The problem at this site on Helicobacter holo-[acyl-carrier-protein] synthase is how to cover a modest amount of hydrophobic surface without stranding the charges around it. A helical stretch exposes aliphatic side chains among carboxylates and lysines, with a tyrosine on the adjoining loop, and beside it lie strands with a mostly polar surface. Our binder is a nanobody. Every structure and every effect on binding described here comes from a structure prediction model, so each is a plausible estimate and none is a measurement.

The target sequence is: MEIGVDIVSIFRIKKILDKHADAFLKKFLSLEEIALTKYNPQTIAGFWAAKEACSKALGVGIGKHLSFLDIQLTKNHNNAPLITLINNKMEYFEIKNLKVSITHETEFAIAVVIAQ

The starting nanobody is: EVQLVESGGGLVQPGRSLTLSCAASGFTFRLTLMGWYRQAPGKQRELVALIIVRLTREADSVKGRFTISRDNAKNSIYLQMNSLRPEDTALYYCAKINPDYDKPLASSVDYWGQGTQVTVSS

The two are predicted to dock like this:
Amino acid sequence: MEIGVDIVSIFRIKKILDKHADAFLKKFLSLEEIALTKYNPQTIAGFWAAKEACSKALGVGIGKHLSFLDIQLTKNHNNAPLITLINNKMEYFEIKNLKVSITHETEFAIAVVIAQ
Amino acid sequence: EVQLVESGGGLVQPGRSLTLSCAASGFTFRLTLMGWYRQAPGKQRELVALIIVRLTREADSVKGRFTISRDNAKNSIYLQMNSLRPEDTALYYCAKINPDYDKPLASSVDYWGQGTQVTVSS
């Protein structure tokens, strides 16, 4: 069982979105994930923090073994965030289960991911 | 009430083009994930293209031959279909998609249009 944590500045996300919104979002989110954010900077920062925390929980970081687009965020019917790996990465990392919690306030988004 | 009304289908020869339109009403259109799906006889409905704001994704099977677009002033999405093939023959549906559920994208569709038939034949 491994854990990863990340914190992301919402202000920094807003600056990137003001300059390169479409290119930035498409690089780390699917269109489905972009729709879930509704273009809200707090939610986008939360999704970024969640994917970074996931990479830390897997012990590899975002890079040659794990891309942002290998990590998929969704919601269940109660609007709770769900996280999984696609592109055969659940098998690659031998992960049975991933759990995520995301919170944010005015300045920061924080995410915790547990891998088992 | 959400309404999606497709138009522009018809009978065309292989290699020709068609433009499908979908007029939408009853919801806040600008930030909504929208798409085109198609259903060929005897097959399941399959995704053709998605759009949100200016970002698009087309299915591999239509590899740059089809282009989805939107016009927020007219509350409409479009599917430009070029180099049509007989295998593109299908009933084409406009869809409003809600990805708030942890299920396949096709099962995340909130509302479907009635469909417009495209038939590609000599």
């Amino acid at each position: 069982m491994e854990i990863g944590v990340d914190i992301v500045s919402i202000f920094r996300i807003k600056k990137i979105l003001d300059k390169h919104a479409d290119a930035f979002l498409k690089k780390f989110l699917s269109l489905e994930e972009i729709a879930l954010t509704k273009y809200n900077p707090q939610t986008i920062a939360g999704f970024w923090a969640a994917k970074e925390a996931c990479s830390k929980a897997l012990g590899v970081g975002i890079g040659k073994h794990l891309s942002f687009l290998d990590i998929q965020l969704t919601k269940n019917h109660n609007n709770a965030p769900l996280i999984t790996l696609i592109n055969n990465k659940m098998e690659y990392f031998e992960i049975k289960n991933l759990k995520v919690s995301i919170t944010h306030e005015t300045e920061f988004a924080i995410a915790v991911v547990i891998a088992q | 009430e959400v309404q999606l009304v497709e138009s522009g289908g018809g009978l065309v020869q292989p290699g020709r083009s068609l433009t499908l339109s979908c007029a939408a009403s009853g919801f806040t259109f600008r930030l909504t994930l929208m798409g085109w799906y198609r259903q060929a006889p005897g097959k399941q409905r399959e995704l053709v293209a998605l759009i949100i704001v200016r970002l698009t994704r087309e299915a591999d099977s239509v590899k740059g031959r089809f282009t989805i677009s939107r016009d927020n002033a007219k509350n409409s999405i479009y599917l430009q279909m070029n180099s049509l093939r007989p295998e593109d023959t299908a009933l084409y549906y406009c869809a409003k998609i809600n990805p708030d559920y942890d299920k396949p994208l096709a099962s995340s569709v909130d509302y479907w249009g009635q469909g417009t038939q495209v038939t590609v034949s000599s």

Numbering runs sequentially along each chain and follows no antibody scheme. At the start, the nanobody's L33, I52, L55, P99 and L105 cover the helical stretch, which includes target L31, E32, I34, A35 and L36. Binder R57 forms a salt bridge with target E32, and V53 lies against target Y39. CDR3 reaches toward the strands, where D102 pairs its backbone with that of target K75. Each step mutates the template, meaning the best design so far.

We begin with Y101→G in CDR3, which is predicted to bind more weakly. The tyrosine rests against target H77, and with glycine there the nanobody can no longer be placed reliably. Losing the ring and loosening the loop could both contribute, but there are no trustworthy new contacts to examine. The starting design remains the template.

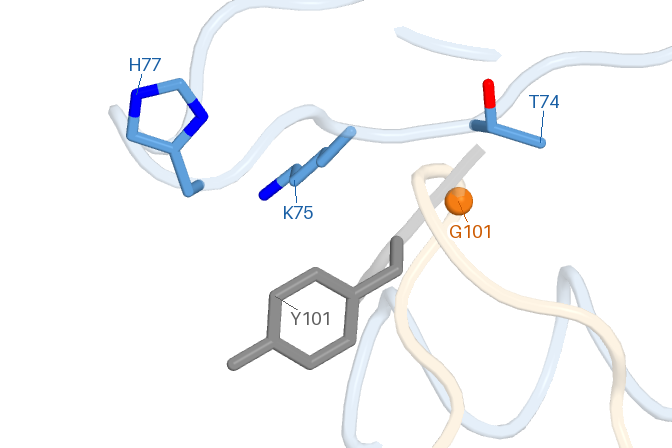
Y101→G is shown near target T74, K75 and H77, with the old side chain in gray, the new residue in orange and the target's residues in blue. These views use one predicted model apiece and draw its polar contacts as dashes; the text goes by what most predictions agree on, which may be fewer bonds.

With L33→F and Y101→R together, computed binding goes down sharply. In the template, L33 of CDR1 fits against target E32 and A35 while Y101 meets target H77; the variant has no dependable binding mode. Phenylalanine may be too bulky against the helix, or arginine may suit the second site poorly, and this step cannot separate the two.

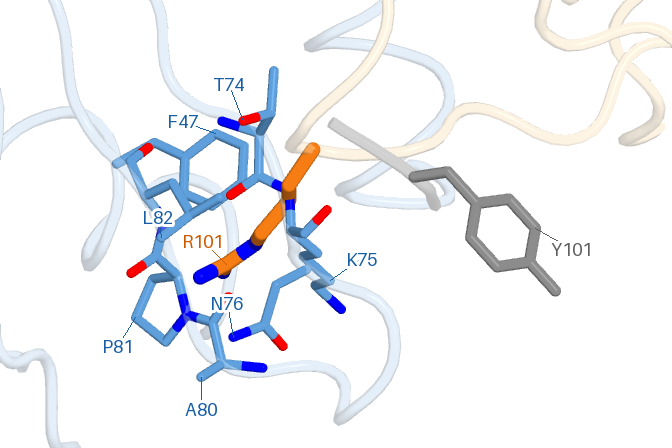
Y101→R is shown with the variant laid onto the earlier design's pose, among target residues including T74, K75, N76 and L82.

V53→N, in CDR2, is expected to enhance affinity. Valine leans on target Y39, whereas asparagine contacts target D22 and hydrogen bonds to it, a natural pairing of amide and carboxylate. Binder R54 gains a backbone hydrogen bond to the same aspartate, and the binder's own L31 takes over the contact with Y39. CDR3 shifts too: Y101 moves from target H77 to T74, while D100 and D102 give up their packing against target L36 and L82, respectively. The new polar contacts presumably outweigh those losses, and this variant becomes the template.

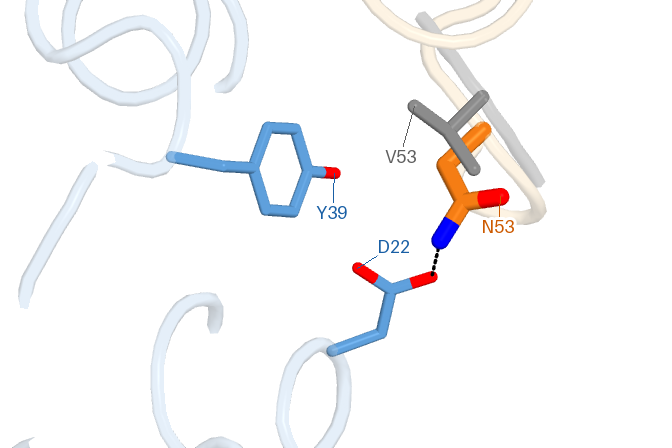
V53→N is shown with target D22 and Y39.

The next mutation, L50→H, is predicted to make the nanobody bind much more weakly. This CDR2 leucine only grazes target L31 and E32. Histidine presses more closely on that L31, but N53 loses its packing on target D22, R54 its backbone bond there, and Y101 its contact with target T74. My inference is that a rigid, polar ring here disturbs the seating of the surrounding loops. Leucine stays.

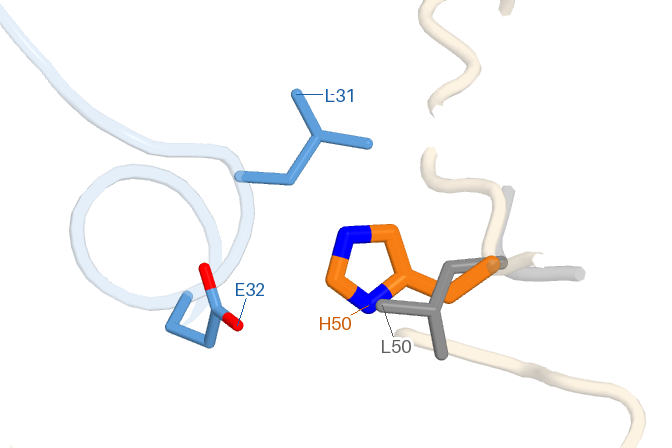
L50→H is shown beside target L31 and E32.

When R54→A is combined with Y101→I, computed binding goes up. Alanine keeps the backbone hydrogen bond to target D22, so that bond does not need the arginine side chain. Isoleucine lies against target N76 and H77, where tyrosine lay against T74. Meanwhile binder D100 gains a backbone hydrogen bond to target T74, and P104 settles onto target Q72 and T84. A closer fit of CDR3 along the strands is a reasonable explanation, although neither mutation is tested alone. Both are carried forward.

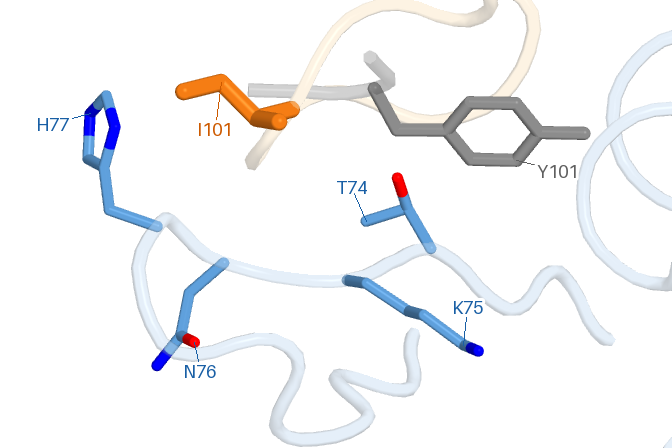
Y101→I is shown with the old binder laid onto the new pose, alongside target T74, K75, N76 and H77.

The variant carrying binder L31→N and D100→G is predicted to bind more tightly. N31 keeps the leucine's contact with target Y39, and N53 switches from target D22 to a hydrogen bond with that tyrosine. G100 makes only glancing contact, but the backbone bond to target T74 passes from position 100 to D102, and P104 now also reaches target I86. Glycine may let the loop relax onto the strands, or the gain may arise around Y39. The pair enters the template together.

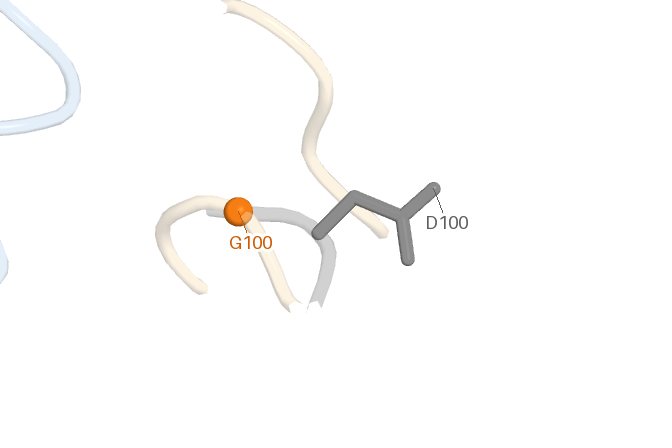
D100→G is shown with no target residue close enough to be drawn.

N53→Y with S107→N is expected to reduce affinity greatly. The new tyrosine contacts target I34 and Y39 but lacks the asparagine's hydrogen bond. Binder N31 and I52 both lose Y39, and L33 loses target A35, which suggests that the large ring displaces its neighbours. In CDR3, N107 hydrogen bonds to target E32, which serine hardly reached, and G100 gains a backbone bond to target T74. New hydrogen bonds evidently do not guarantee a better prediction, and neither mutation is kept.

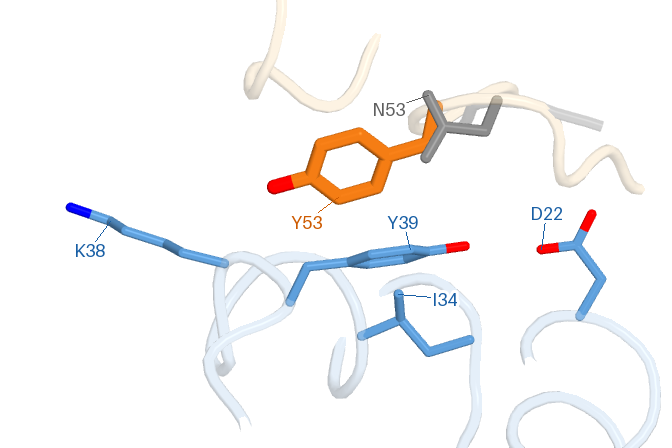
N53→Y is shown among target D22, I34, K38 and Y39.

Pairing N53→V with P99→I sends computed binding a long way down. In the template, N53 hydrogen bonds to target Y39 and P99 sits on target E32, A35 and L36; the variant finds no convincing position on the target. Valine cannot make that side-chain bond, and isoleucine removes proline's restraint on the CDR3 backbone, so either could be responsible.

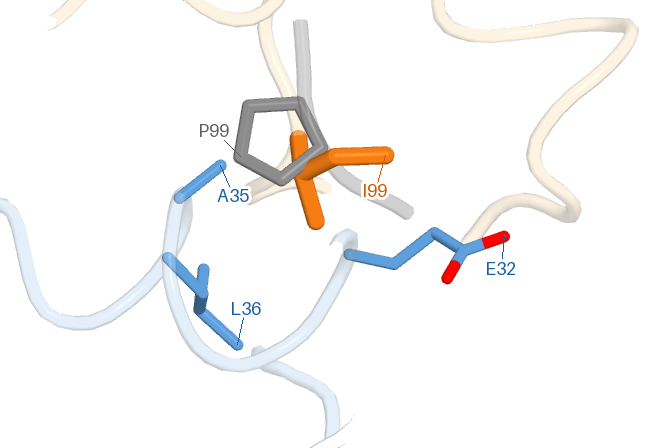
P99→I is shown against target E32, A35 and L36.

On its own, N53→D gives a nanobody predicted to bind more weakly. Aspartate is nearly the same shape as asparagine, yet the hydrogen bond and packing with target Y39 disappear, and a negative charge now sits close to target D22. Repulsion between the carboxylates is the likely cause, and the template keeps its neutral amide.

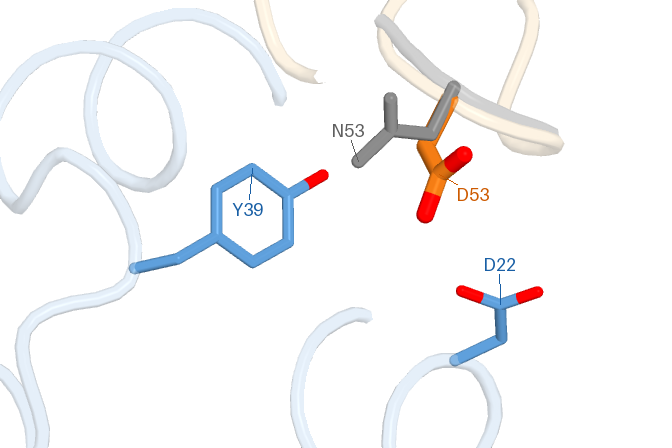
N53→D is shown with target D22 and Y39.

The CDR1 mutations N31→S and L33→T are together expected to reduce affinity substantially. Serine fails to maintain the contact with target Y39, and threonine only brushes target A35 where leucine covered both E32 and A35. Binder N53 turns from its bond with Y39 back to target D22, I52 loses target I34, and D102 loses its bond to target T74, although R57 gains contact with target L31. The shorter side chains seem unable to reach their partners, but the cost cannot be divided between them.

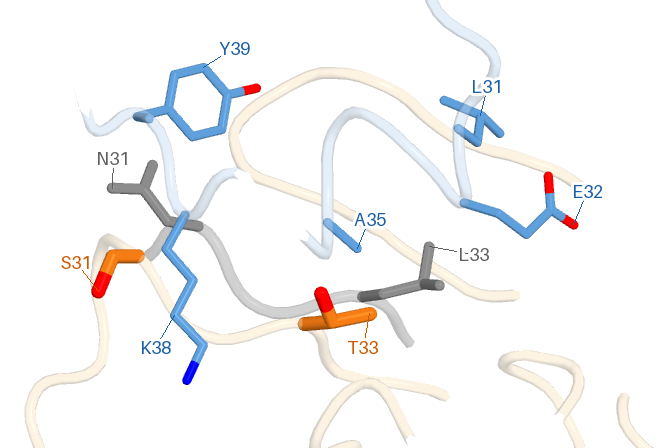
L33→T and N31→S are shown facing target L31, E32, A35, K38 and Y39.

For N53→V combined with A54→G, computed binding goes down steeply. Valine still touches target Y39 but cannot hydrogen bond to it, and glycine loses the backbone bond to target D22. These are small contact changes for so large an effect. Extra flexibility in CDR2 might add to the cost, though that is conjecture.

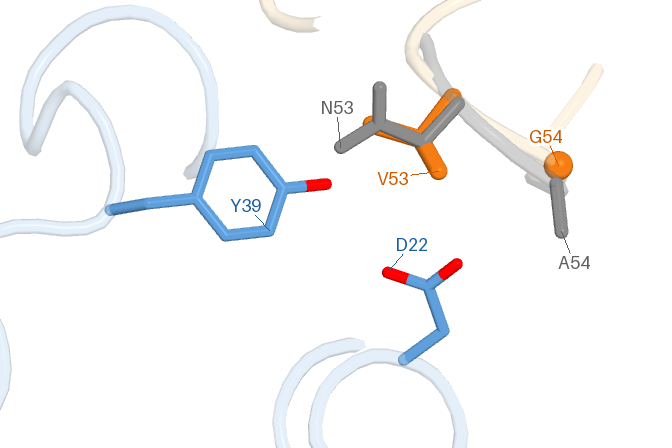
N53→V and A54→G are shown near target D22 and Y39.

A nanobody with N53→R and P104→E is predicted to bind more weakly. Arginine lies against target D22 and Y39, but forms no salt bridge to replace the asparagine's hydrogen bond. Glutamate finds no lasting partner where proline covered target Q72, T84 and I86, perhaps because a flexible, charged side chain prefers solvent to that surface. Both loops give something up, and the template stands.

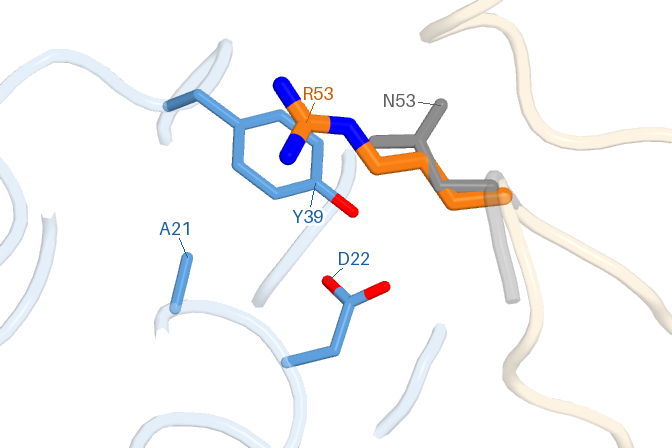
N53→R is shown beside target A21, D22 and Y39.

The single mutation L33→N is expected to reduce affinity by a wide margin. Leucine covers target A35 and E32, whereas the asparagine variant cannot be positioned with any certainty. The alanine methyl and the glutamate's methylenes probably call for a nonpolar partner. Size may matter too, since the variants containing phenylalanine or threonine here also fare badly, though each carries another mutation.

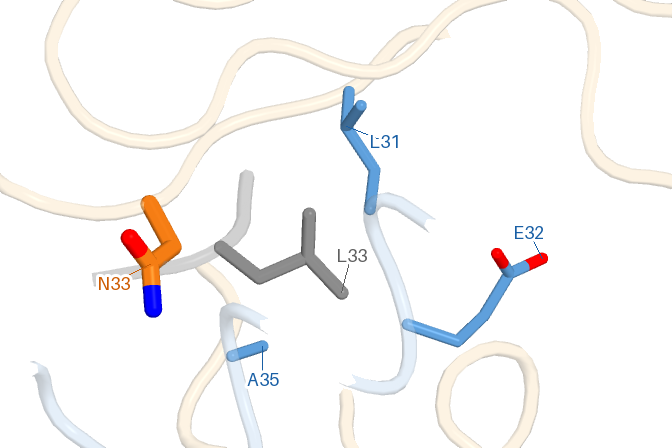
L33→N is shown with target L31, E32 and A35.

Computed binding goes down with P99→V. Valine touches the same target residues as proline, E32, A35 and L36, so the visible losses are all elsewhere: I52 leaves target I34, D102 loses its bond to target T74, and P104 leaves target Q72. I read this as proline helping to set the path of CDR3, something a similarly sized hydrophobic residue does not reproduce.

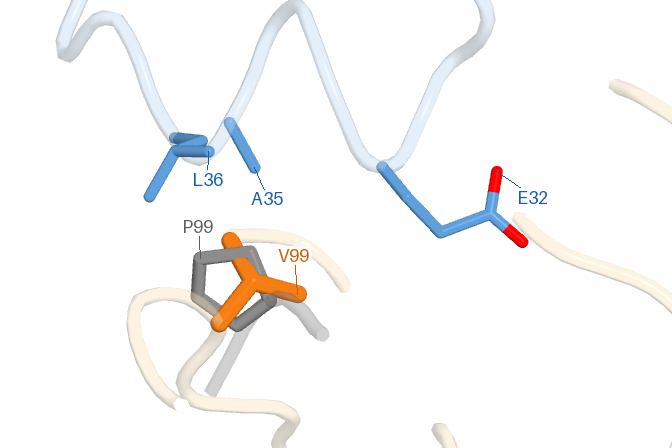
P99→V is shown against target E32, A35 and L36.

A54→F leaves predicted affinity about the same. Phenylalanine only skims target D22, without alanine's backbone hydrogen bond, and the bond to target T74 moves from binder D102 to G100. Position 54 apparently has room for a ring but little for it to do, and its bond to D22 looks dispensable here. The template retains alanine.

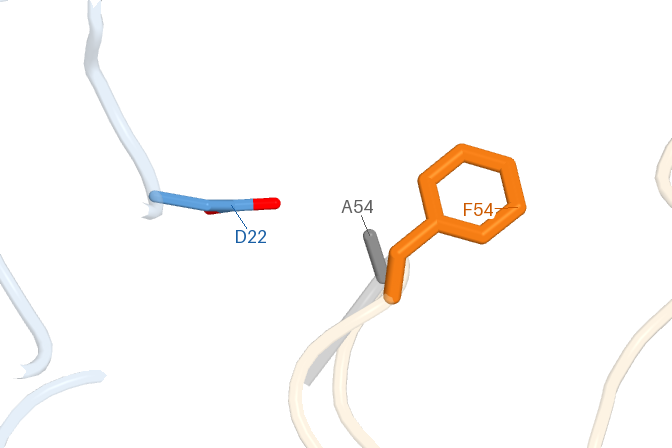
A54→F is shown next to target D22.

With L55→N and G100→V, computed binding is essentially unchanged. N55 keeps the leucine's contacts with target D22, K26 and L31 and adds a hydrogen bond to the D22 backbone, while binder A54 also settles against that aspartate. V100 makes no consistent contact, D102 loses its bond to target T74, and P104 loses target I86. Gains in CDR2 may offset losses in CDR3, or both may be minor. Neither mutation is adopted.

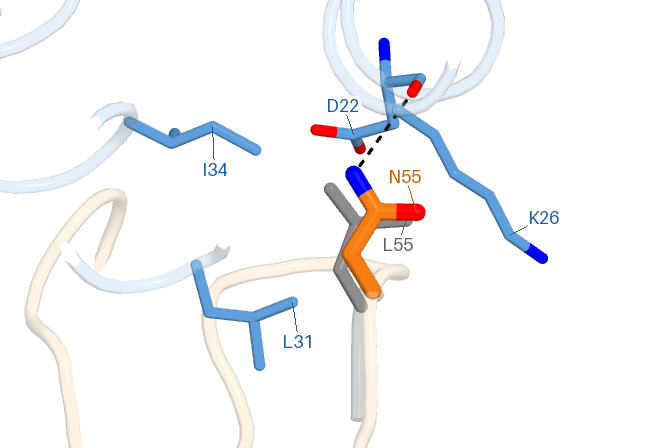
L55→N is shown among target D22, K26, L31 and I34.

The G100→S variant is predicted to bind more weakly. Glycine lightly touches target L36, T74 and K75, and serine only L36. Farther along the loop, D102 loses its bond to target T74 and P104 lifts off target Q72 and T84. Position 100 therefore seems to act through loop shape. Bulk alone is an incomplete explanation, since valine is tolerated alongside L55→N. Glycine stays.

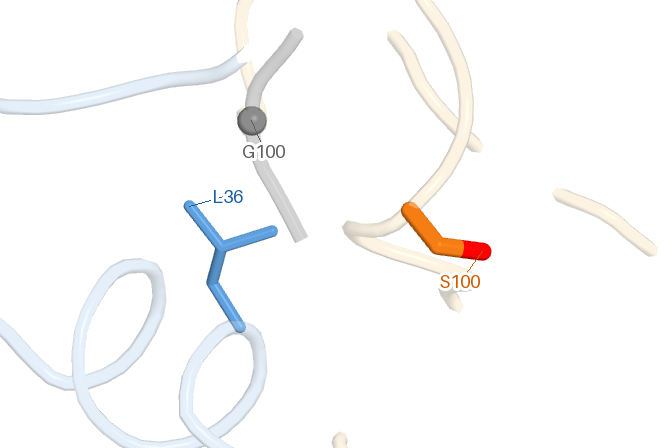
G100→S is shown near target L36, with the old binder laid onto the new pose.

The best design overall carries L31→N, V53→N, R54→A, D100→G and Y101→I. It is predicted to bind far more tightly than the start, and its interface is modelled with confidence.

Its sequence is: EVQLVESGGGLVQPGRSLTLSCAASGFTFRNTLMGWYRQAPGKQRELVALIINALTREADSVKGRFTISRDNAKNSIYLQMNSLRPEDTALYYCAKINPGIDKPLASSVDYWGQGTQVTVSS

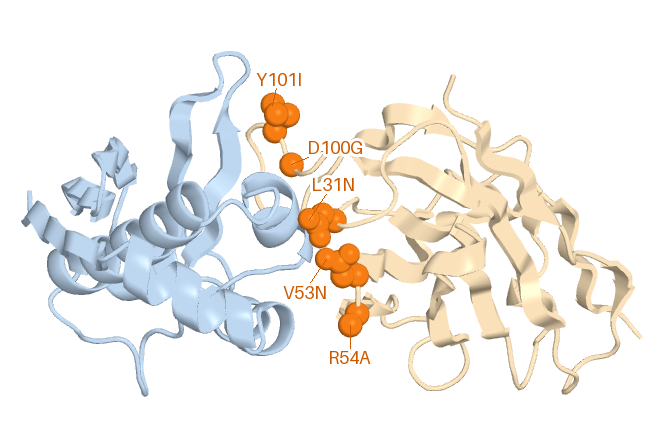
The whole final complex is shown with the target in pale blue, the binder in pale orange and the side chains that differ from the start as orange spheres.

Against this target, the predictions favor a nonpolar centre over the helical stretch with neutral polar groups at its edge. Binder L33, I52 and P99 cover the surface around target A35, and the single mutations support leucine at 33, proline at 99 and leucine at the nearby position 50. I52 is never varied, nor are R57 and L105 beside target E32, so their importance rests on contacts alone. Near target Y39 the favored arrangement has asparagine at 31 and 53, the latter able to hydrogen bond to either that tyrosine or target D22. Positions 54 and 55 appear more forgiving.

Along the strands, the predictions favor a CDR3 shaped so that D102 makes backbone bonds with target T74 and K75, I101 rests on target N76, and P104 covers target Q72, T84 and I86, with glycine at 100. They argue against a negative charge at 53, histidine at 50, a polar residue at 33, valine at 99, serine at 100 and glycine at 101. Large side chains at 33 or 53 and glutamate at 104 also look unfavorable, though that evidence comes only from paired mutations.